The target is a DUF736 domain-containing protein from Sphingomonadaceae.

Target sequence: MQIGRFREVGSGYAGRLQTLALDVPLRLVPAQPGKEKAPDWRVHLDDNGDGPEIGSGWTHERDGGGSFIALQIDCPTLARPLRANLVPARGEADAHVLLWSRPARSKRGE

Starting minibinder sequence: QNKNKKSSRKYRELFTPEERADLIQMFELMGDFAPAYFQEEKEYYEDLKKELLAEGGDEEEIEYAEDHIEMFDFYMEEYEEYKKKQ

Computed backbone of the complex, before any changes:
Amino acid sequence: MQIGRFREVGSGYAGRLQTLALDVPLRLVPAQPGKEKAPDWRVHLDDNGDGPEIGSGWTHERDGGGSFIALQIDCPTLARPLRANLVPARGEADAHVLLWSRPARSKRGE
Amino acid sequence: QNKNKKSSRKYRELFTPEERADLIQMFELMGDFAPAYFQEEKEYYEDLKKELLAEGGDEEEIEYAEDHIEMFDFYMEEYEEYKKKQ
């Protein structure tokens, strides 16, 4: 499911998280270099570049080129951290889409 | 009874026509990038499950990871079917 659309802005990304209940501007900025598991990106509410940090991102590269950014967003109003992935859109060089999926619930107690 | 491991077939029976349409739309957005994306997501949740088992995570958290692993396996199989129709 697409829950947002982003574009490259400077060394980062800017776009919107759009669901039935949410329509919020977000910005991704490069994080300082760190150890292997440190985030590559910080996620902010985009308030003219000065909003609070609400998450982190990690770049994943695939064999043969191409990459996506895994995002983890959390705040007190979320029941669980939101994990969504920023991926290049087919046929549009600068377009990126934020993708999220809900798994079917495993059967319990049968 | 025929108790298969949780498989793409069982997941497919639970999958609504609406959910299938949304999945096909995602394939169209990503194109040939889709299977690499699904594989990377599957590996993330496999690692999460391994960590939860090692640290004594509760059953609900382990199930959450397992549900995602199964979903991305199913998505990769659905992509192969989608590609055959192209």
């Amino acid at each position: 499911m697409q829950i947002g659309r982003f574009r490259e802005v400077g060394s980062g990304y800017a776009g919107r998280l759009q669901t039935l209940a949410l329509d919020v501007p977000l910005r991704l900025v490069p994080a300082q270099p760190g150890k292997e598991k440190a985030p590559d990106w910080r996620v902010h509410l985009d308030d003219n570049g000065d909003g609070p940090e609400i998450g982190s991102g990690w770049t994943h590269e695939r064999d043969g080129g191409g990459s996506f950014i895994a995002l983890q967003i959390d705040c007190p109003t979320l029941a669980r951290p939101l994990r969504a992935n920023l991926v290049p859109a087919r046929g549009e060089a600068d377009a990126h889409v934020l993708l999220w999926s809900r798994p079917a619930r495993s059967k319990r107690g049968e | 009874q025929n108790k298969n491991k949780k498989s793409s077939r069982k997941y497919r029976e639970l999958f609504t026509p609406e959910e299938r349409a949304d999945l096909i739309q995602m394939f169209e957005l990503m194109g040939d990038f889709a299977p690499a994306y699904f594989q990377e997501e599957k590996e993330y949740y496999e690692d999460l499950k391994k960590e939860l088992l090692a640290e004594g995570g509760d059953e609900e958290e382990i199930e959450y990871a397992e549900d995602h692993i199964e979903m991305f396996d199913f998505y990769m199989e659905e992509y192969e079917e989608y590609k055959k129709k192209q």

All structures and effects on binding described here come from computation, not from experiment.

## Mutant 1: A36F

Ala36, on helix 3 of the binder, touches only the target's Arg62. With A36F, predicted binding is much stronger, and this mutant becomes the parent. The new ring reaches across the target's His60, Glu61, Arg62 and Phe68, while binder Asp32 gains a salt bridge and a backbone hydrogen bond to Arg62. Phenylalanine probably covers a surface that a methyl group leaves exposed.

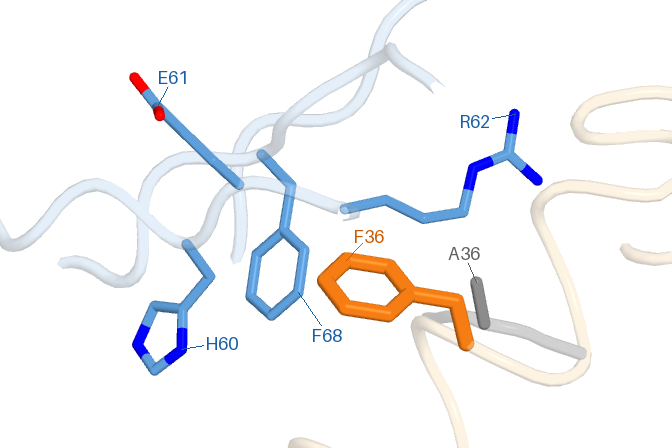
A36F, with the old side chain in gray, the new one in orange, and target residues His60, Glu61, Arg62 and Phe68 in blue. Here and below, any dashes link polar atoms that lie close in one sampled model; only those that persist from model to model count as bonds in the text.

## Mutant 2: F33M

One turn earlier, binder Phe33 lies against the target's Arg62, Gly66, Ser67 and Phe68. F33M is predicted to be neutral, so the parent stays. Methionine keeps all of these partners except Phe68, and small gains and losses appear elsewhere. A flexible hydrophobic chain seems able to stand in for this ring.

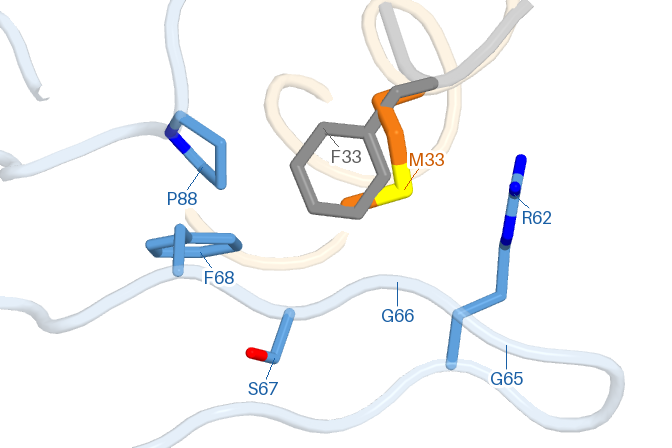
F33M beside target residues Arg62, Gly66, Ser67 and Phe68.

## Mutant 3: F36G and Y45Q

F36G removes the ring that spans the target's His60, Glu61, Arg62 and Phe68, and Y45Q replaces a tyrosine that grazes target Arg83. The modelled interaction gets much weaker, and the pair is dropped. The binder cannot be placed reliably, so there are no new contacts to read. Given the effect of A36F, losing the ring is the likelier cause, and glycine may also loosen the helix, but Y45Q could contribute.

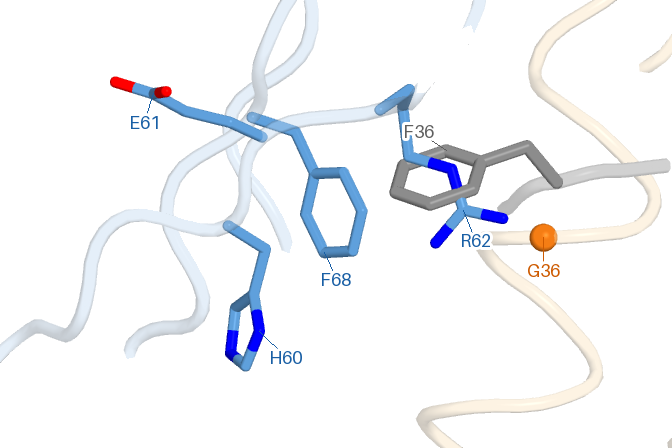
F36G with target residues His60, Glu61, Arg62 and Phe68.

## Mutant 4: L29E and F36D

Leu29, on binder helix 2, rests against the target's Ala89, Val97 and Leu99 and shares a backbone hydrogen bond with Arg90. L29E makes it acidic, and F36D does the same to the position over target His60 and Phe68. Together they are predicted to destabilize the complex greatly, and neither is kept. Glu29 hardly reaches the target. Asp36 forms a salt bridge with Arg62 but gives up the ring's other partners. The new charge pair apparently cannot repay the hydrophobic contact lost at the two sites.

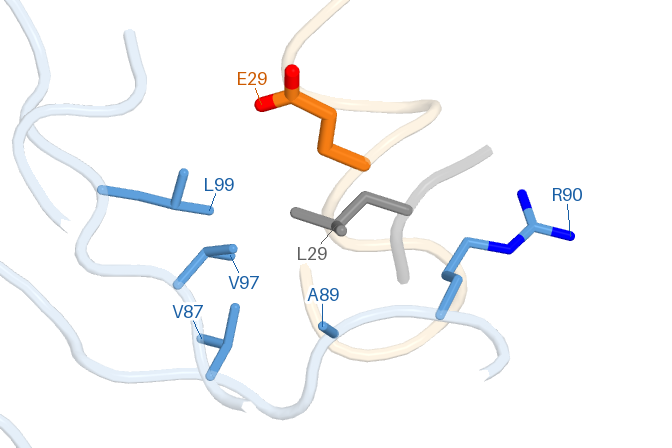
L29E near target residues Ala89, Arg90, Val97 and Leu99.

## Mutant 5: E41I

Binder Glu41 makes a salt bridge with the target's Arg83 and a hydrogen bond to its Asn85. After E41I the modelled interface deteriorates sharply, and the parent is retained. Isoleucine touches target Phe68 but can make neither polar bond. This site probably needs a polar partner, although the mutant cannot tell us which of the lost bonds matters more.

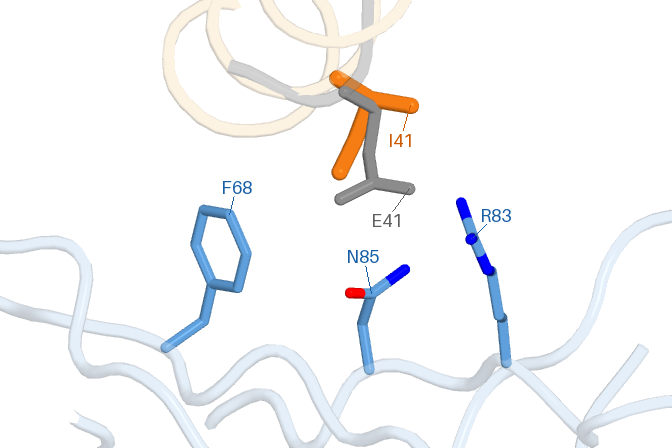
E41I among target residues Phe68, Arg83 and Asn85.

## Mutant 6: Y11F and L14F

On binder helix 1, Tyr11 touches target Ala104 and hydrogen-bonds to its backbone, while Leu14 only brushes target Arg105. Y11F with L14F leaves predicted binding about the same and is not adopted. Phe11 lacks the hydrogen bond but lies against the target's Pro103 and Ala104, and Phe14 just reaches target Arg108. The tyrosine's hydrogen bond therefore looks dispensable.

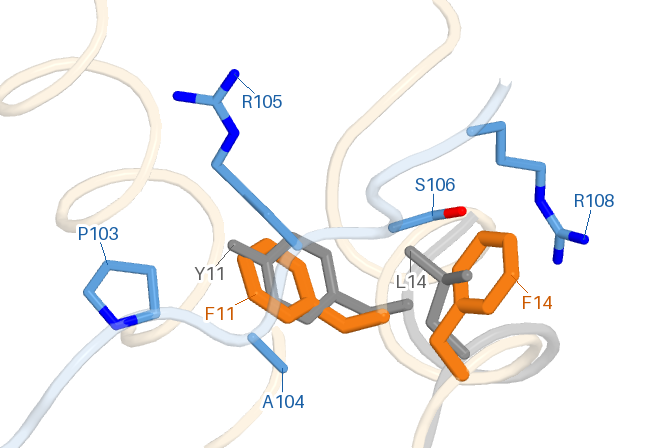
Y11F and L14F alongside target residues Pro103, Ala104, Arg105 and Arg108.

## Mutant 7: Y44R

Y44R replaces a helix 3 tyrosine that leans on the target's Arg83. The mutation is predicted to be deleterious and is discarded. Arg44 turns instead to target His60 and hydrogen-bonds to target Asn85. Meanwhile binder Phe36 loses His60, and binder Glu41 loses its salt bridge. A positive side chain is plausibly a poor neighbor for Arg83 and disturbs other contacts as it moves away.

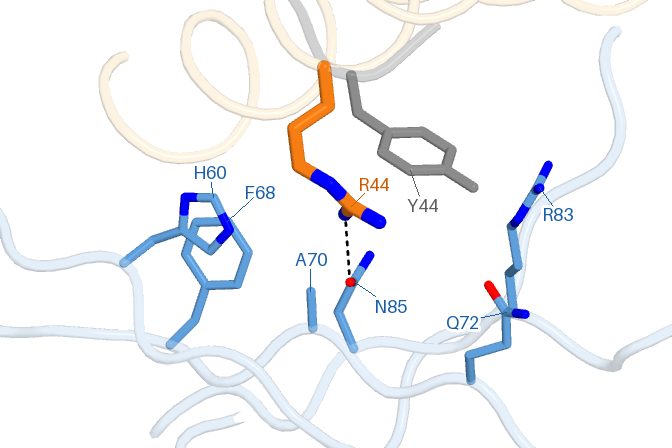
Y44R with target residues His60, Gln72, Arg83 and Asn85.

## Mutant 8: D67E and M71E

On binder helix 4, Asp67 touches target Pro103 and forms a salt bridge with Arg105, and Met71 covers the target's Ser101 and Pro103. With D67E and M71E, predicted binding is weaker, so the parent stands. The binder shifts, Glu67 moves to target Ala104 and Ser106, and Glu71 finds no lasting partner. Losing methionine's nonpolar cover of the proline is a reasonable explanation, though the two mutations are not separated.

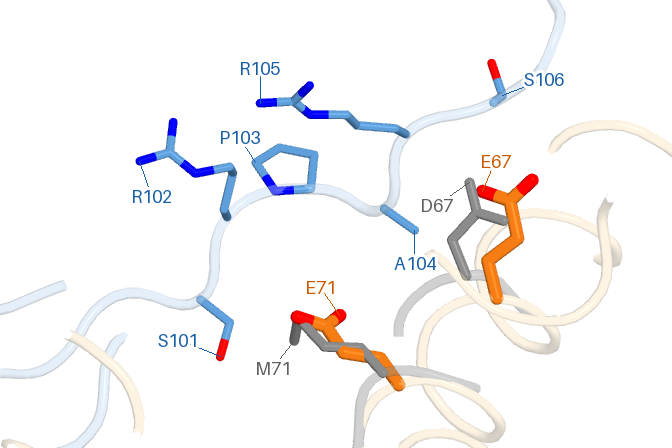
D67E and M71E along the target stretch from Ser101 to Ser106.

## Mutant 9: F33V and Y44M

F33V shortens the side chain lying on the target's Arg62, Gly66, Ser67 and Phe68, and Y44M replaces the ring on target Arg83. The modelled interaction becomes far weaker, and both are dropped. Met44 still meets Arg83, but Val33 scarcely reaches the target, and the binder shifts. Valine may be too short, and its branching next to the backbone suits helices poorly. The loss of Tyr44 may share the blame.

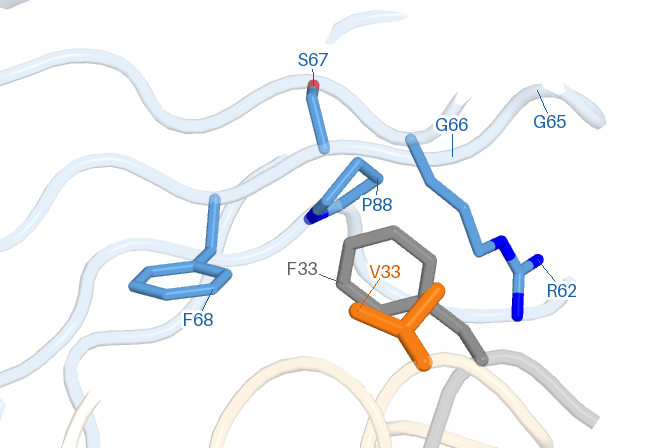
F33V facing target residues Arg62, Gly66, Ser67 and Phe68.

## Mutant 10: K10L

Lys10, on binder helix 1, has no persistent contact with the target. K10L makes no appreciable difference to predicted binding and is not carried forward. Leucine finds no partner either, as expected for a position outside the interface, although binder Met30 picks up target Leu99 elsewhere.

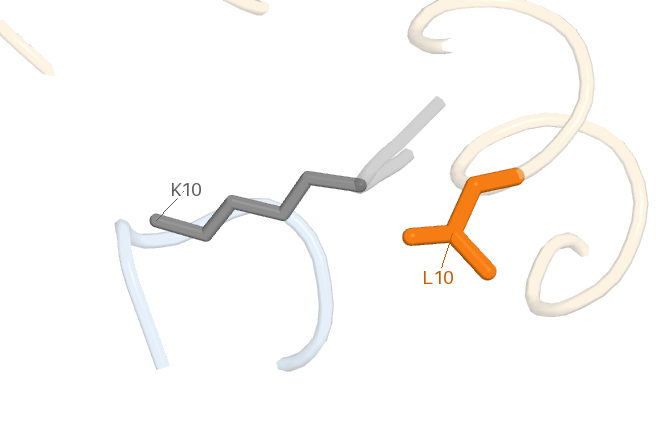
K10L, with the old binder overlaid on the new pose and no target residue near enough to draw.

## Mutant 11: Y44T and Y45D

Binder Tyr44 rests on the target's Arg83, and its neighbor Tyr45 skims the same residue. Combining Y44T and Y45D is predicted to destabilize the complex, so both tyrosines stay. Asp45 gains a salt bridge with Arg83, while Thr44 nearly loses touch with it. This suggests that a large side chain against the arginine is worth more than an added opposite charge, though threonine and aspartate are also weak helix formers.

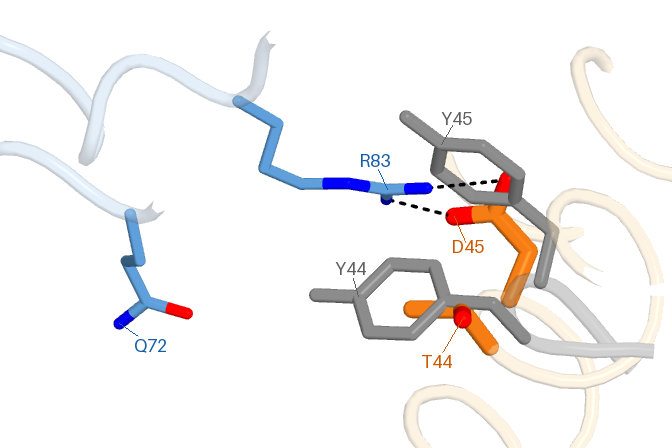
Y44T and Y45D next to target residues Gln72 and Arg83.

## Mutant 12: L29E and Y44K

L29E puts a charge where leucine meets the target's Ala89, Val97 and Leu99, and Y44K puts one where tyrosine meets target Arg83. Predicted binding is much weaker, and the parent is kept. Glu29 only skims the target from Pro88 to Arg90, Lys44 grazes target Asn85, and binder Glu41 loses its salt bridge. Both substitutions look mismatched, with an acid by a nonpolar patch and a base by an arginine, but their shares of the loss are unknown.

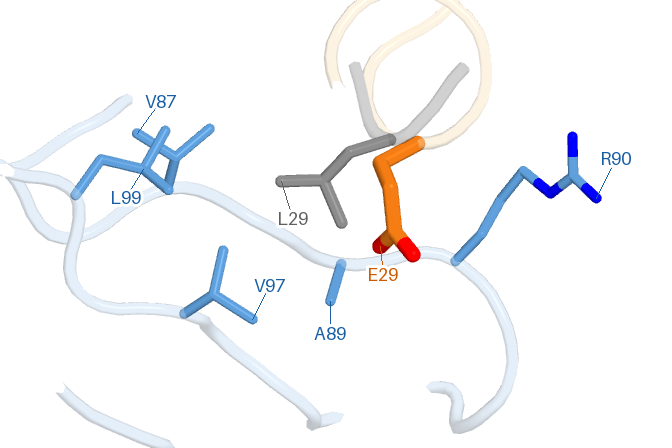
L29E with target residues Val87, Ala89, Arg90, Val97 and Leu99.

## Mutant 13: F33L and E40V

F33L changes the ring against the target's Arg62, Gly66, Ser67 and Phe68. E40V replaces a glutamate that hydrogen-bonds to target His60 and touches Phe68. The modelled interface improves, and this mutant becomes the parent, carrying A36F with it.

Leu33 touches only Gly66, while Val40 sits against both His60 and Phe68. Elsewhere, binder Glu28 gains a backbone hydrogen bond to target Arg90, binder Met30 meets target Leu99, and binder Tyr44 hydrogen-bonds to target Gln72. Binder Leu29 lets go of the target's Ala89 and Val97. Valine may extend the nonpolar surface begun by Phe36, but neither mutation is tested alone, so the credit belongs to the pair.

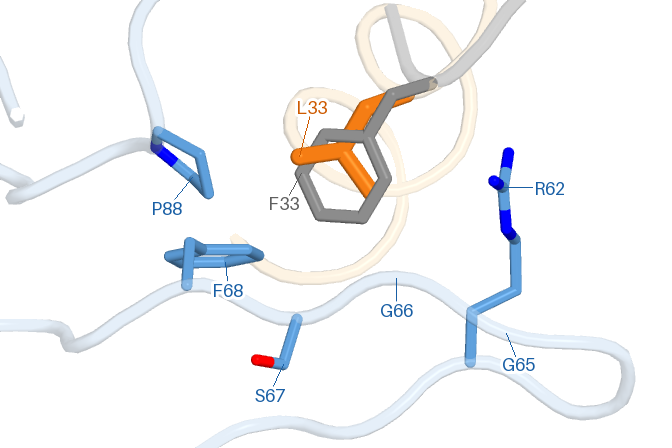
F33L near target residues Arg62, Gly66, Ser67 and Phe68.

## Mutant 14: Y44R

In the new parent, binder Tyr44 both lies on target Arg83 and hydrogen-bonds to Gln72. With Y44R the modelled interaction gets weaker, and tyrosine is retained. Arg44 touches target Ala70 and sits close to the positive charge of Arg83, while binder Glu41 loses its salt bridge and binder Tyr37 loses target Leu99. Similar results in two parents support the idea that a positive charge is unwelcome here.

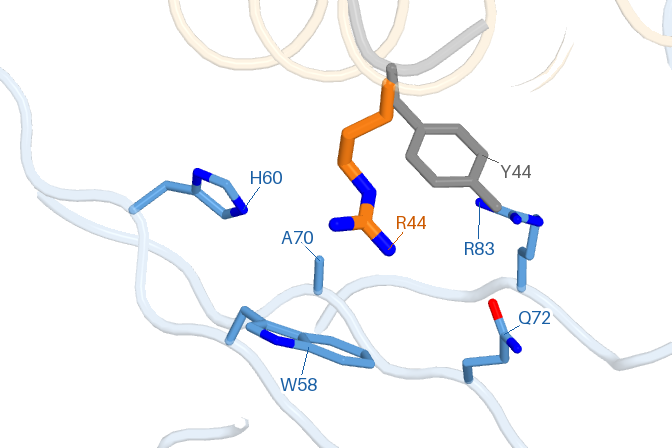
Y44R among target residues Ala70, Gln72 and Arg83.

## Mutant 15: E60N

Glu60, on binder helix 4, makes only glancing contact with the target's Arg80. E60N is predicted to be neutral, and the parent is unchanged. Asn60 has no stable partner, but neighboring binder Glu61 forms a salt bridge with Arg80, which may make up for what little is lost.

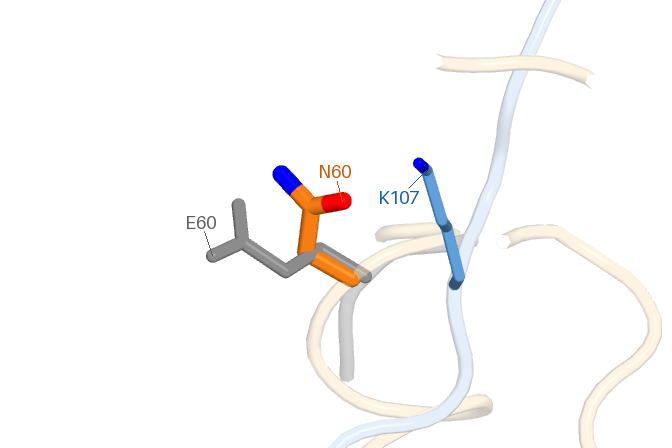
E60N with target residue Lys107.

## Mutant 16: V40I

Binder Val40 contacts the target's His60 and Phe68, and V40I enlarges it by one carbon. Predicted binding holds steady, so valine stays. Isoleucine keeps the same partners, although binder Glu28 loses its backbone hydrogen bond to target Arg90. The site seems to accept either branched hydrophobic residue without rewarding the extra bulk.

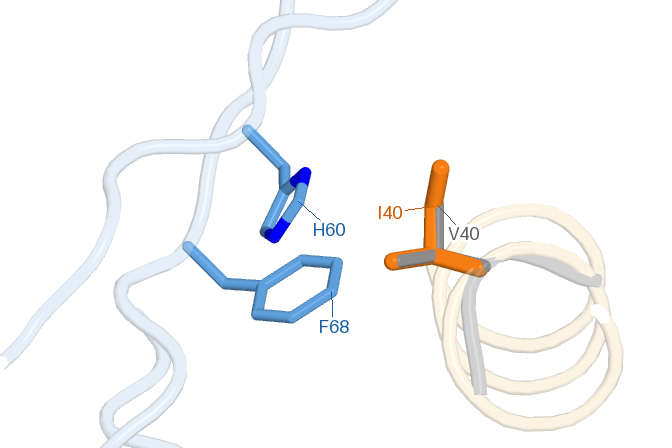
V40I against target residues His60 and Phe68.

## Mutant 17: Y45R and E60R

Y45R replaces a tyrosine that now rests on target Arg83, and E60R reverses a charge at the fringe of target Arg80. The modelled interaction is essentially unchanged, and the pair is not adopted. Arg45 only brushes Arg83, binder Arg60 makes no lasting contact, and binder Glu61 again pairs with Arg80. Both positions probably lie far enough toward the edge to tolerate a charge that position 44 does not.

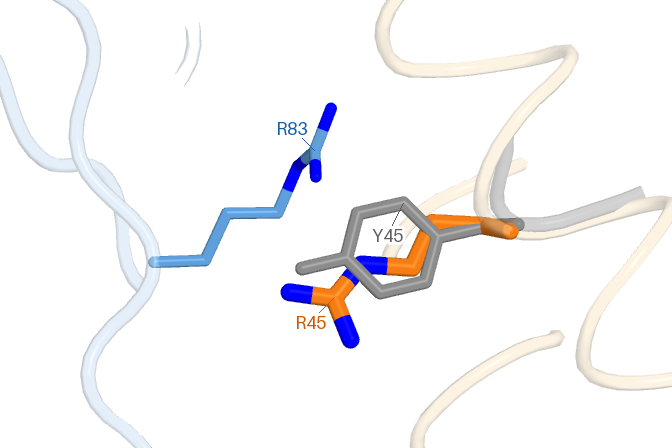
Y45R beside target residue Arg83.

## Mutant 18: F36I and D67L

F36I swaps out the ring covering the target's His60, Glu61, Arg62 and Phe68, while D67L changes a residue touching target Pro103. The combination is predicted to be deleterious and is discarded. Ile36 keeps only Arg62 and Phe68, and Leu67 moves to target Ser106. The binder shifts, gaining contacts from its Asp22 to the target's Met1 and Arg102 but losing backbone hydrogen bonds to target Arg90 and Arg62. Hydrophobicity without the ring's breadth may be insufficient at position 36, although D67L could also be responsible.

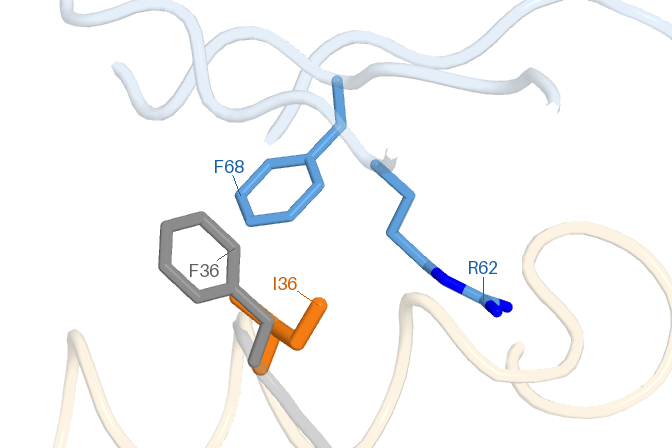
F36I with target residues Arg62 and Phe68, the old binder overlaid on the new pose.

## Mutant 19: E41S

E41S shortens the glutamate that forms a salt bridge with target Arg83 and a hydrogen bond with target Asn85. Predicted binding is about the same, and the parent remains. Ser41 keeps the bond to Asn85 without the salt bridge. Binder Tyr37 gains a hydrogen bond to the backbone of target Leu99, and binder Tyr45 loses Arg83. Set beside E41I, this suggests that the hydrogen bond matters more than the charge, with the caution that the two mutants have different parents.

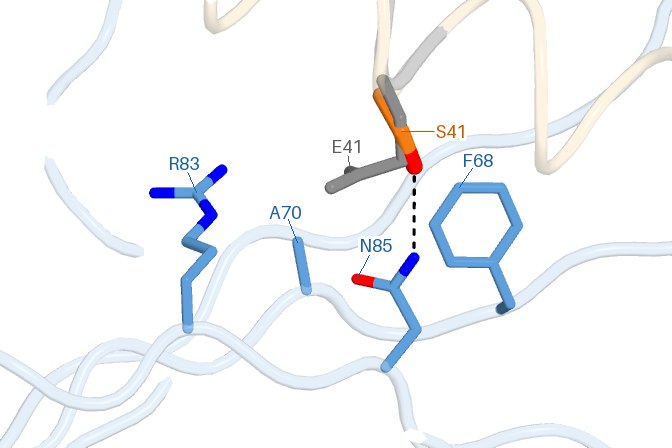
E41S near target residues Phe68, Arg83 and Asn85.

## The final design

The best design is mutant 13, which carries F33L, A36F and E40V. Its interface is modelled with confidence, and its predicted binding is much stronger than that of the starting design.

Final sequence: QNKNKKSSRKYRELFTPEERADLIQMFELMGDLAPFYFQVEKEYYEDLKKELLAEGGDEEEIEYAEDHIEMFDFYMEEYEEYKKKQ

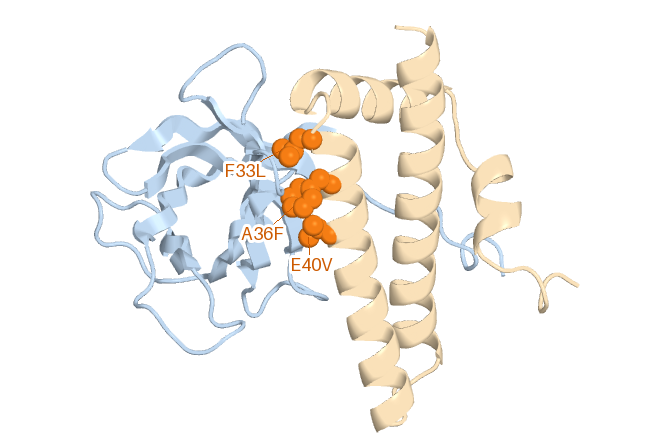
The final complex, with the target in pale blue, the binder in pale orange, and the side chains changed by F33L, A36F and E40V as orange spheres.

## What this target wants from a binder

The predictions favor a helix that lays hydrophobic side chains over the target's strands around His60, Arg62 and Phe68. The clearest preference is for phenylalanine at binder position 36. Valine or isoleucine suits position 40, and position 33 accepts phenylalanine, methionine or leucine. Further along, the predictions favor a hydrogen-bonding residue at 41, glutamate or serine, for target Asn85, and tyrosine at 44 against target Arg83 and Gln72.

Around this core, the binder's Met26, Met30 and Tyr37 cover the target's Val87 and Leu99 patch, its backbone at 28 and 29 holds target Arg90, and its helix 4 covers target Ser101 and Pro103. None of these contacts is tested in isolation. Binder positions 10, 11, 14, 45 and 60 tolerate some change but show no predicted gain.

The clearest things to avoid are arginine at 44 and isoleucine at 41. Paired mutations also argue, less directly, against acids at 29, 36 and 71, valine at 33, and giving up the rings at 36 or 44. Although the target presents several arginines, the mutants that trade close side-chain packing for a new salt bridge to them are predicted to bind more weakly.